# Reading an antibody interface: Fv variants against a HicA toxin

The target is a bacterial addiction module toxin of the HicA family, and the binder is an antibody Fv.

Target sequence: MLFTDVSAERAIKAFEKAGFWLYKHRGAKHAGMTNGTRKITIPRHPRLNPYTLKGIIRDAGLTDEEFKRLL

Starting design: VH: QVQLQQSGPRLVRPSQTLSLTCAISGDSISSLYVASSWIRQSPSRGLEWLGRTVRNSYVTNEYAVSVKSRITVNPDTSRNQFTLQLNSVTPEDTALYYCARIIVEDDKGLRSYWGQGTLVTVSS VL: QSALTQPASVSGSPGQSITISCTGTSSDVEGYEGVTWYQQHPDKAPKVLLYYTSDRASGVSSRFSGSKSGNTASLTISGLQAEDQADYHCSSWLGINRYVFGGGTKLTVL

Modelled complex:
Amino acid sequence: MLFTDVSAERAIKAFEKAGFWLYKHRGAKHAGMTNGTRKITIPRHPRLNPYTLKGIIRDAGLTDEEFKRLL
Amino acid sequence: QVQLQQSGPRLVRPSQTLSLTCAISGDSISSLYVASSWIRQSPSRGLEWLGRTVRNSYVTNEYAVSVKSRITVNPDTSRNQFTLQLNSVTPEDTALYYCARIIVEDDKGLRSYWGQGTLVTVSS
Amino acid sequence: QSALTQPASVSGSPGQSITISCTGTSSDVEGYEGVTWYQQHPDKAPKVLLYYTSDRASGVSSRFSGSKSGNTASLTISGLQAEDQADYHCSSWLGINRYVFGGGTKLTVL
């Protein structure tokens, strides 16, 4: 499943609902998030590439259905 | 410098609520980038994560499936502490309970701080 | 039964290297990422040694290293010392509400 038209801001909020939190990250172009066990890096784009987002969702350990419910 | 001091009862009757407190010194419960967790340990089940509270844009909580219907973890900013409440306990909840805080910073890595542990017995 | 399997015990002599495994054993653990390793001395709280599979927590000796191949993560302790005698636990977050520990491994230094 591909998620189109998703901003970095919306993705960050969805990952926060999944138990991730932002941490200080070098480089202003990306947001770093962790849940203590996994880390993900989200490009700060107003519209995320759907294939990039799919990789981030997988790295976060979420199914597409879980991520969809958190949007 | 950061220290976690646990308090709470050591004996709880079946069906009652187990309440434990983790007081924080040298840091704030409101600090960003910190997860505040409860973990327990028993001979039969080993280490078992129970849940955590995290300060993001807002407070988020995550609870282990096995206790989700009975557990609450609450931050308390006025007392600089966080609590565990576990309802309707049974002897299977007998364990050594720990609180822990995990701090992750991109340039400093991960640091963990743990309370001293509280052995809680659930028995008639 | 834990989704992460560790050997119950391992042993080694001072100066040797040893490895402790942590293996995903269920279909819902497929391709798990990010393993945390903890050291726990008797009557003490655990402390984090490694996180994100191979990153050392602050102040942890470089004698501790981690790796993962397939569904098996490994903690390697080189140059074994008497103070390394402890219990070692692995953990991983396997999804929402599923943060799990392995069964633990007792390391004896002889």

Heavy- and light-chain residues carry the prefixes H: and L:, and residues without a prefix belong to the target. Numbering is sequential along each chain and follows no antibody scheme. All structures and effects on binding here are computed, and none has been tested experimentally.

The site centres on two stretches of the target, roughly E16 to R26 and T34 to K39. In the starting model, the heavy chain gathers H:A35, H:R52, H:V54 and H:N56 around the large ring of W21, while CDR-H3 meets the backbone at K24. The light chain sets H:independent aromatic surface against the second stretch through L:Y52 and L:W93, with CDR-L3 also reaching G61 and L62. Each variant is made from the best design so far, called the current lead, and compared with it.

## 1. H:D106E

In CDR-H3, H:D106 forms a backbone-to-backbone hydrogen bond with K24, rests against H25 and bonds to the backbone of R26. Glutamate lengthens this side chain by a methylene group.

The modelled interface improves, and this variant becomes the current lead. H:E106 keeps those contacts and also lies against R26. The extra reach probably fits the acidic side chain better to this basic stretch of the target.

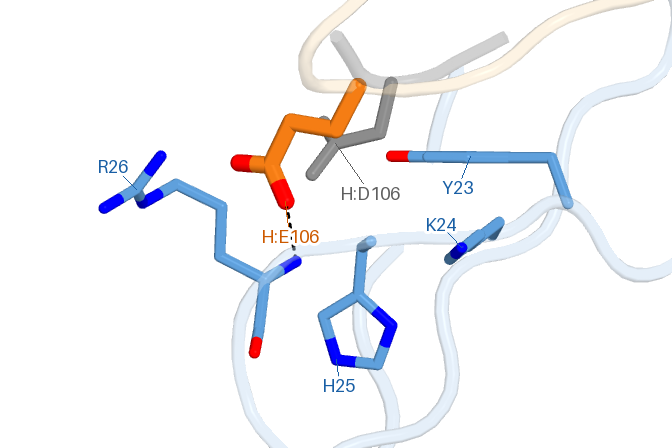
H:D106E, with the old side chain in gray, the new one in orange, and target Y23, K24, H25 and R26 in blue. Here and below, any dashes link polar atoms that lie close in one sampled model; some don't hold up in repeat predictions, and the text doesn't count them.

## 2. H:S57Y and L:G34Y

Two small residues become tyrosines. H:S57 in CDR-H2 only grazes E16 in the current lead, and L:G34 in CDR-L1 has similarly faint contact with T37.

The modelled interface deteriorates sharply, so neither mutation is kept. H:Y57 still hardly reaches E16. L:Y34 settles against T37 and R38, but H:E106 loses its backbone bond with K24, and CDR-L3 loses contact with G61 and A18. The added bulk may shift the whole binder, although the effects of the two mutations cannot be separated.

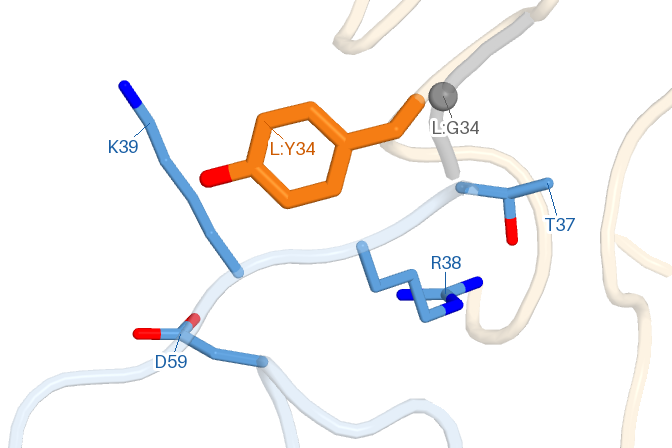
L:G34Y beside target T37, R38, K39 and D59.

## 3. L:Y99L

L:Y99 in CDR-L3 leans on N35 and hydrogen-bonds to its backbone. This variant puts leucine there.

A large deterioration of the modelled interface follows, and tyrosine stays. The binder cannot be placed reliably, so there are no new contacts to interpret. Leucine is hydrophobic but lacks both a flat ring and a polar group, and this position may depend on that combination.

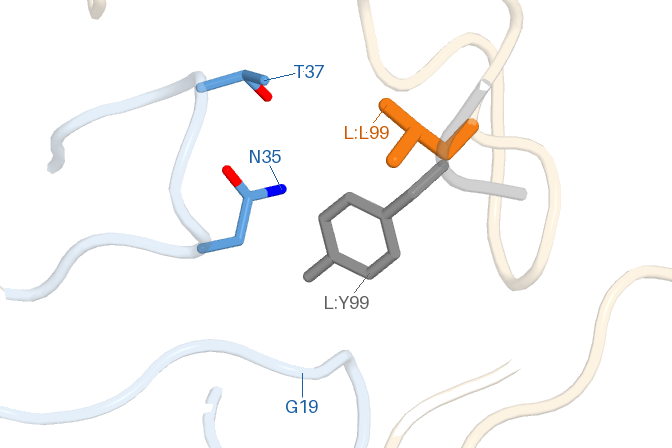
L:Y99L with target G19, N35 and T37.

## 4. H:N56V

Valine replaces H:N56 in CDR-H2, which sits against E16 and W21 and hydrogen-bonds to E16 and the backbone of L22.

The modelled interface deteriorates severely, and the current lead is unchanged. No dependable binding arrangement emerges. A valine side chain cannot form hydrogen bonds, so it plausibly leaves nearby polar groups of the target without a partner.

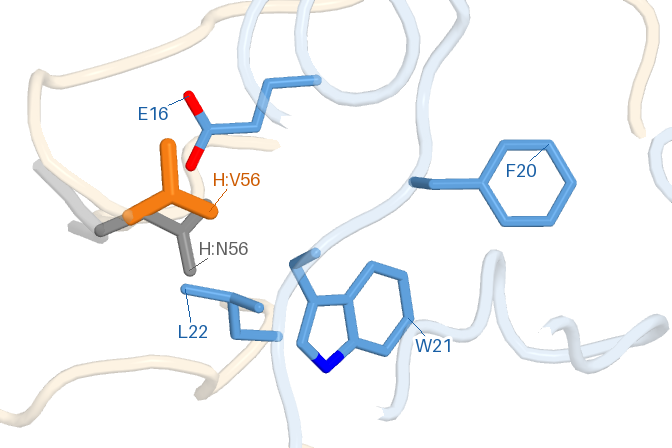
H:N56V laid onto the earlier design's pose, with target E16, F20, W21 and L22.

## 5. H:Y33G, L:E30R and L:E33T

H:Y33 in CDR-H1 lies across L22, Y23 and K24. In CDR-L1, L:E30 has no consistent partner on the target, and L:E33 just brushes R38.

Together the three mutations improve the modelled interface, and all are carried forward. The backbone of H:G33 hydrogen-bonds to W21. L:R30 forms a salt bridge with E66, bonds to the backbone of G61 and uses its own backbone to bond to R38. L:T33 also hydrogen-bonds to R38. These polar contacts may outweigh the lost tyrosine packing, but no single mutation can be given the credit.

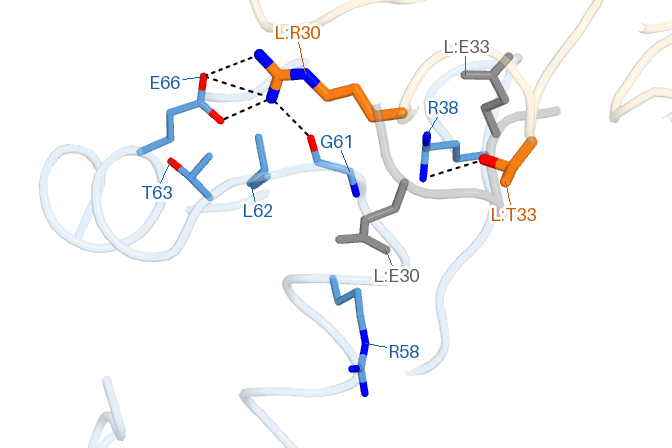
L:E30R and L:E33T with target R38, R58, G61, L62, T63 and E66.

## 6. H:G33A and L:Y51K

This variant adds a methyl group to H:G33, whose backbone bonds to W21. It also places lysine at L:Y51, a framework residue in marginal contact with G36.

The result is a much poorer modelled interface, and both mutations are dropped. H:A33 touches W21 without the backbone bond, L:K51 finds no lasting partner, and both L:R30 and L:W93 lose contact with G61. The cause could be the missing hydrogen bond, or the exchange of a supporting framework ring for a charge. This pair does not distinguish the two.

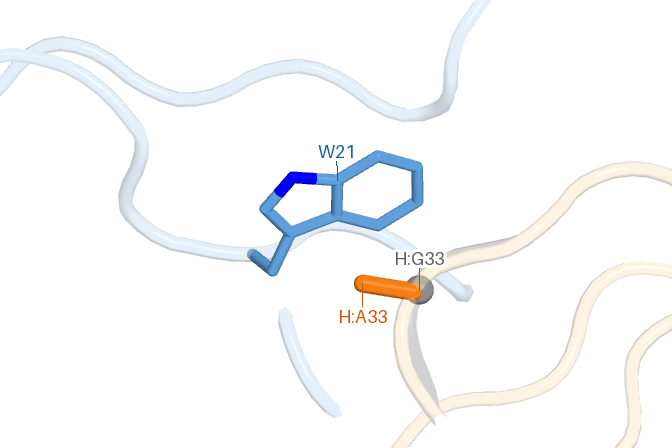
H:G33A beside target W21, with the old binder laid onto the new pose.

## 7. H:E105D

H:E105 in CDR-H3 skims Y23 and K24. Aspartate keeps its charge on a shorter side chain.

The modelled interface is essentially unchanged, so the current lead retains glutamate. H:D105 makes no persistent contact with the target, which suggests that the original light touch contributes little. Adjacent positions such as H:105 and H:106 can respond differently to side-chain length.

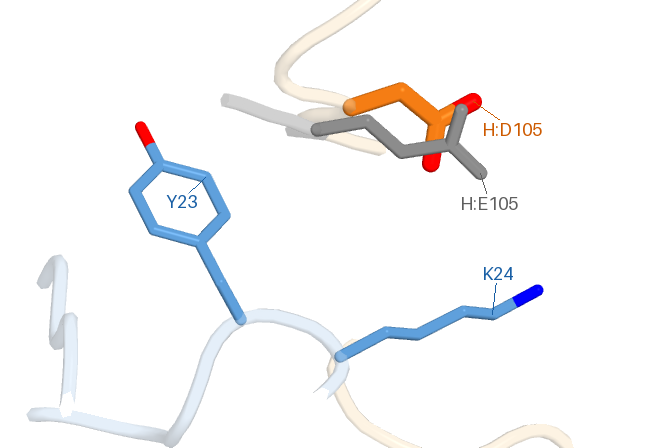
H:E105D near target Y23 and K24.

## 8. L:W93Y

L:W93 in CDR-L3 covers T37, R38 and G61. Tyrosine offers a smaller aromatic ring with a hydroxyl at its tip.

This mutation improves the modelled interface and joins the current lead. L:Y93 keeps the same neighbours, adds L62 and hydrogen-bonds through its backbone to R38. Nearby, the backbone of L:I96 gains a bond to E66. The smaller ring probably lets the loop settle more closely against the target.

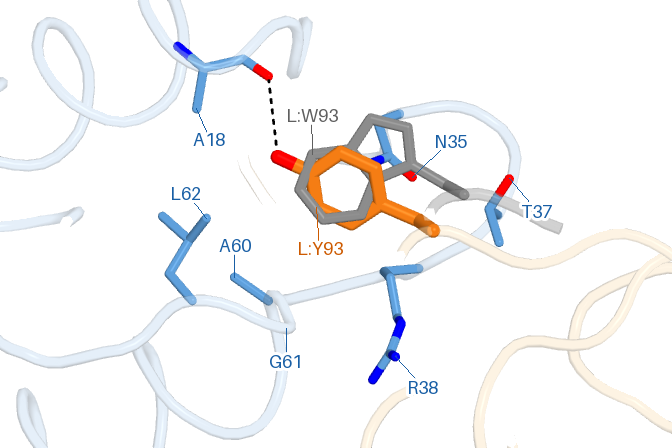
L:W93Y among target A18, N35, T37, R38, A60, G61 and L62.

## 9. L:Y99Q

In the current lead, L:Y99 makes only glancing contact with A18, N35 and T37. Here it becomes glutamine, which is polar and flexible.

The modelled interface deteriorates markedly, and the mutation is discarded. L:Q99 has no stable hold on the target. Other contacts rearrange: L:Y93 gains N35 but stops packing against R38 and L62, while L:G95 gains a backbone bond with G61. Taken with the leucine result, this suggests that the ring at L:99 supports the shape of CDR-L3 even when it has little direct contact.

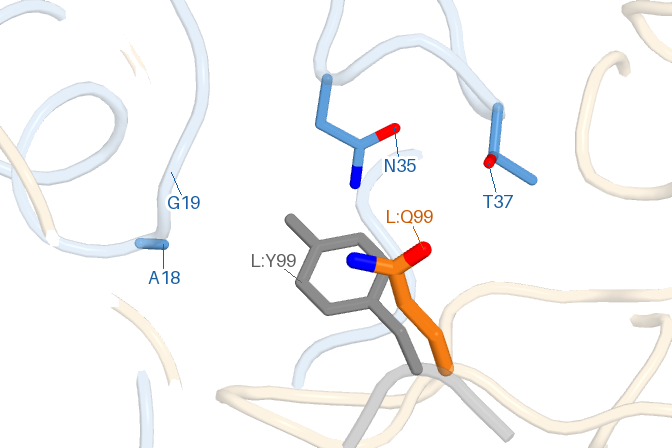
L:Y99Q with target A18, G19, N35 and T37.

## 10. H:A35K

The methyl group of H:A35 in CDR-H1 sits against W21. This variant substitutes lysine.

The modelled interface suffers a large deterioration, so alanine remains. The prediction gives no trustworthy placement of the binder. A likely explanation is that a long, charged side chain cannot fit into the space beside the tryptophan ring.

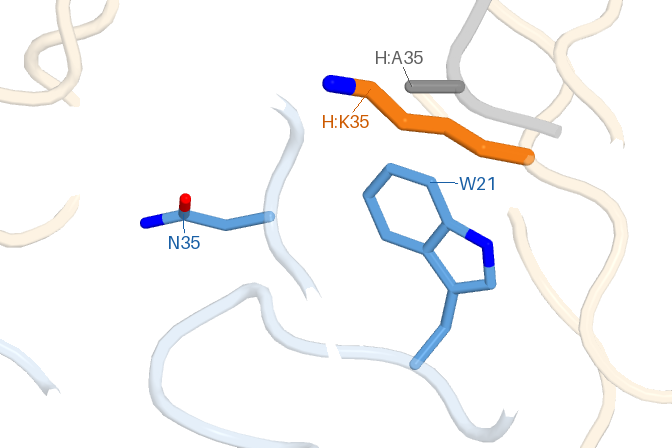
H:A35K beside target W21 and N35.

## 11. L:T36Q

Glutamine replaces L:T36, a CDR-L1 residue that only just reaches G36 and T37.

The modelled interface holds about level, and the current lead keeps threonine. L:Q36 hydrogen-bonds to the backbone of G36, while L:Y52 loses a hydrogen bond to Y23. The gain and the loss may offset each other, which is why a new bond has to be judged alongside the rest of the interface.

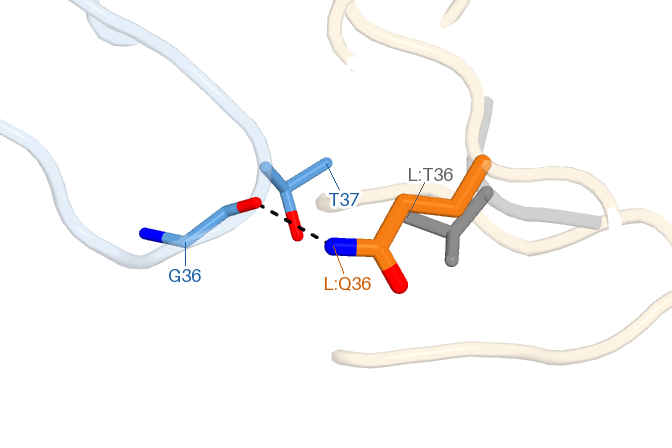
L:T36Q next to target G36 and T37.

## 12. H:N56T

H:N56 now rests against E16 and W21 and bonds to the backbone of F20. The substitution here is threonine.

There is little change in the modelled interface, and asparagine is retained. H:T56 keeps the packing against E16 and W21 without the F20 bond, and H:Y58 gains contact with E16. Threonine resembles valine in shape yet is tolerated far better, though in a different lead. This points to a need for polarity here more than for one particular hydrogen bond.

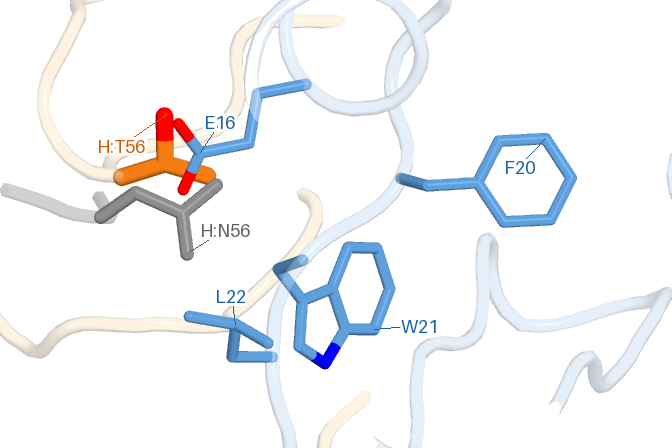
H:N56T with target E16, F20, W21 and L22.

## 13. H:R52P, L:T36L and L:I96V

H:R52 in CDR-H2 hydrogen-bonds to the backbones of G19 and N35, and L:T36 lightly touches G36 and T37. L:I96 in CDR-L3 contacts A18, L62 and E66, and its backbone bonds to E66.

With these three mutations the modelled interface deteriorates greatly, and none is kept. H:P52 no longer engages the target, and H:V54 and H:N56 come away from W21. L:L36 packs against G36 and T37, but L:V96 only brushes L62, E66 and L70. Proline is a plausible cause, since it removes the arginine's bonds and may distort CDR-H2, but the light-chain mutations could also contribute.

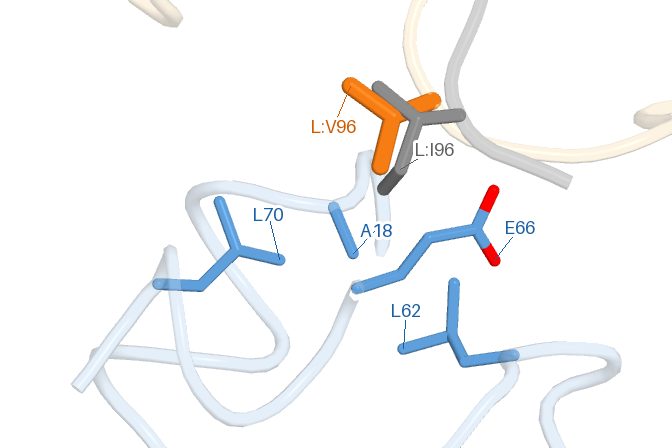
L:I96V with target A18, L62, E66 and L70.

## 14. L:Y99H

Histidine takes the place of L:Y99, which still lies at the edge of contact with A18, N35 and T37.

The modelled interface stays much the same, and tyrosine remains in the current lead. L:H99 merely grazes N35, so direct contacts do not explain why it is tolerated. Unlike leucine and glutamine, histidine shares tyrosine's flat aromatic shape, which supports a structural role for a ring here.

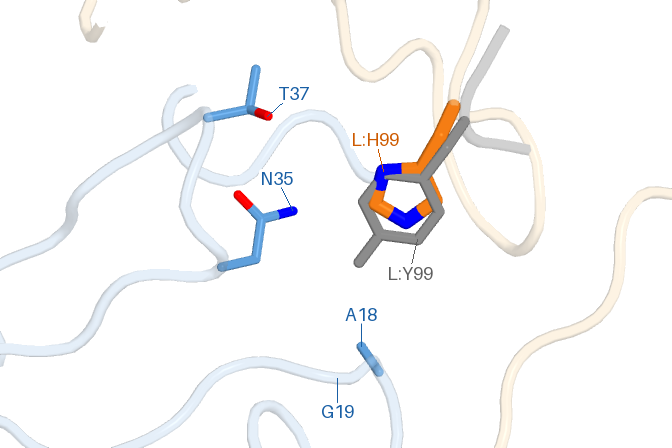
L:Y99H near target A18, G19, N35 and T37.

## 15. H:G33N and L:R30F

H:G33 bonds to W21 through its backbone. L:R30 does likewise to R38, and it also touches G61, bonds to the G61 backbone and forms a salt bridge with E66.

The pair improves the modelled interface, giving a new current lead. H:N33 keeps the backbone bond and adds packing against W21. L:F30 retains only the backbone bond to R38, and the hydrogen bonds from L:T33 to R38 and from L:Y52 to Y23 disappear. Meanwhile H:N56, H:S57 and H:Y58 gain contacts with E16. A closer heavy-chain fit may outweigh the light-chain losses, though neither mutation is tested alone. The result also shows that H:33 need not be glycine.

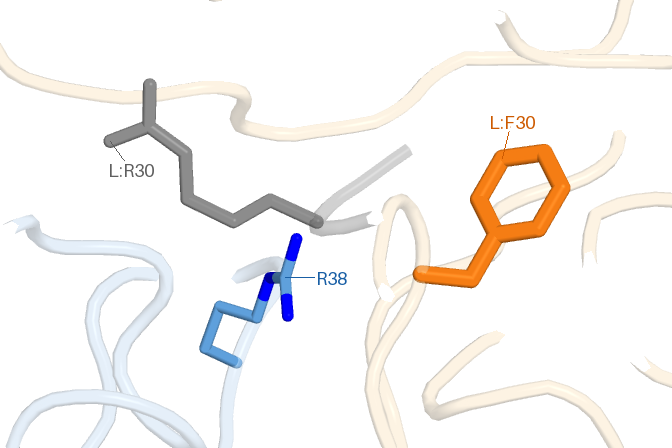
L:R30F beside target R38, with the old binder laid onto the new pose.

## The final design and what the target wants

Variant 15 is the best design overall, with a confidently predicted interface that is far better than the starting one. Relative to the start, it carries H:Y33N, H:D106E, L:E30F, L:E33T and L:W93Y.

Final design: VH: QVQLQQSGPRLVRPSQTLSLTCAISGDSISSLNVASSWIRQSPSRGLEWLGRTVRNSYVTNEYAVSVKSRITVNPDTSRNQFTLQLNSVTPEDTALYYCARIIVEEDKGLRSYWGQGTLVTVSS VL: QSALTQPASVSGSPGQSITISCTGTSSDVFGYTGVTWYQQHPDKAPKVLLYYTSDRASGVSSRFSGSKSGNTASLTISGLQAEDQADYHCSSYLGINRYVFGGGTKLTVL

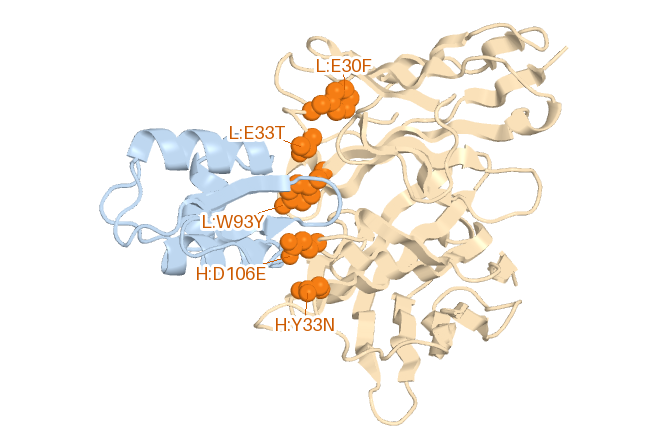
The whole final complex, with the target in pale blue, the binder in pale orange and the side chains that differ from the start as orange spheres.

The predictions favor a heavy chain that closely surrounds W21, using a small residue at H:35, compact hydrophobic ones at H:54 and H:104, and a small polar one, asparagine or threonine, at H:56. Glycine and asparagine at H:33 both allow a backbone bond to W21. H:R52 links the backbones of G19 and N35, the rest of CDR-H2 engages the region around E16, and glutamate is preferred to aspartate at H:106, near K24.

On the light chain, the models favor aromatic packing across T37 and R38, supplied by L:Y52 and by tyrosine in preference to tryptophan at L:93. Backbone groups from CDR-L1 and CDR-L3 bond to R38, and L:I96 covers A18 and L62. Position L:99 appears to need a ring, either tyrosine or histidine, whereas the salt bridge to E66 seems dispensable.

The predictions argue against lysine at H:35, valine at H:56, and leucine or glutamine at L:99. Proline at H:52, lysine at L:51 and tyrosines at H:57 and L:34 also deserve caution, although the evidence against them comes only from combined mutations.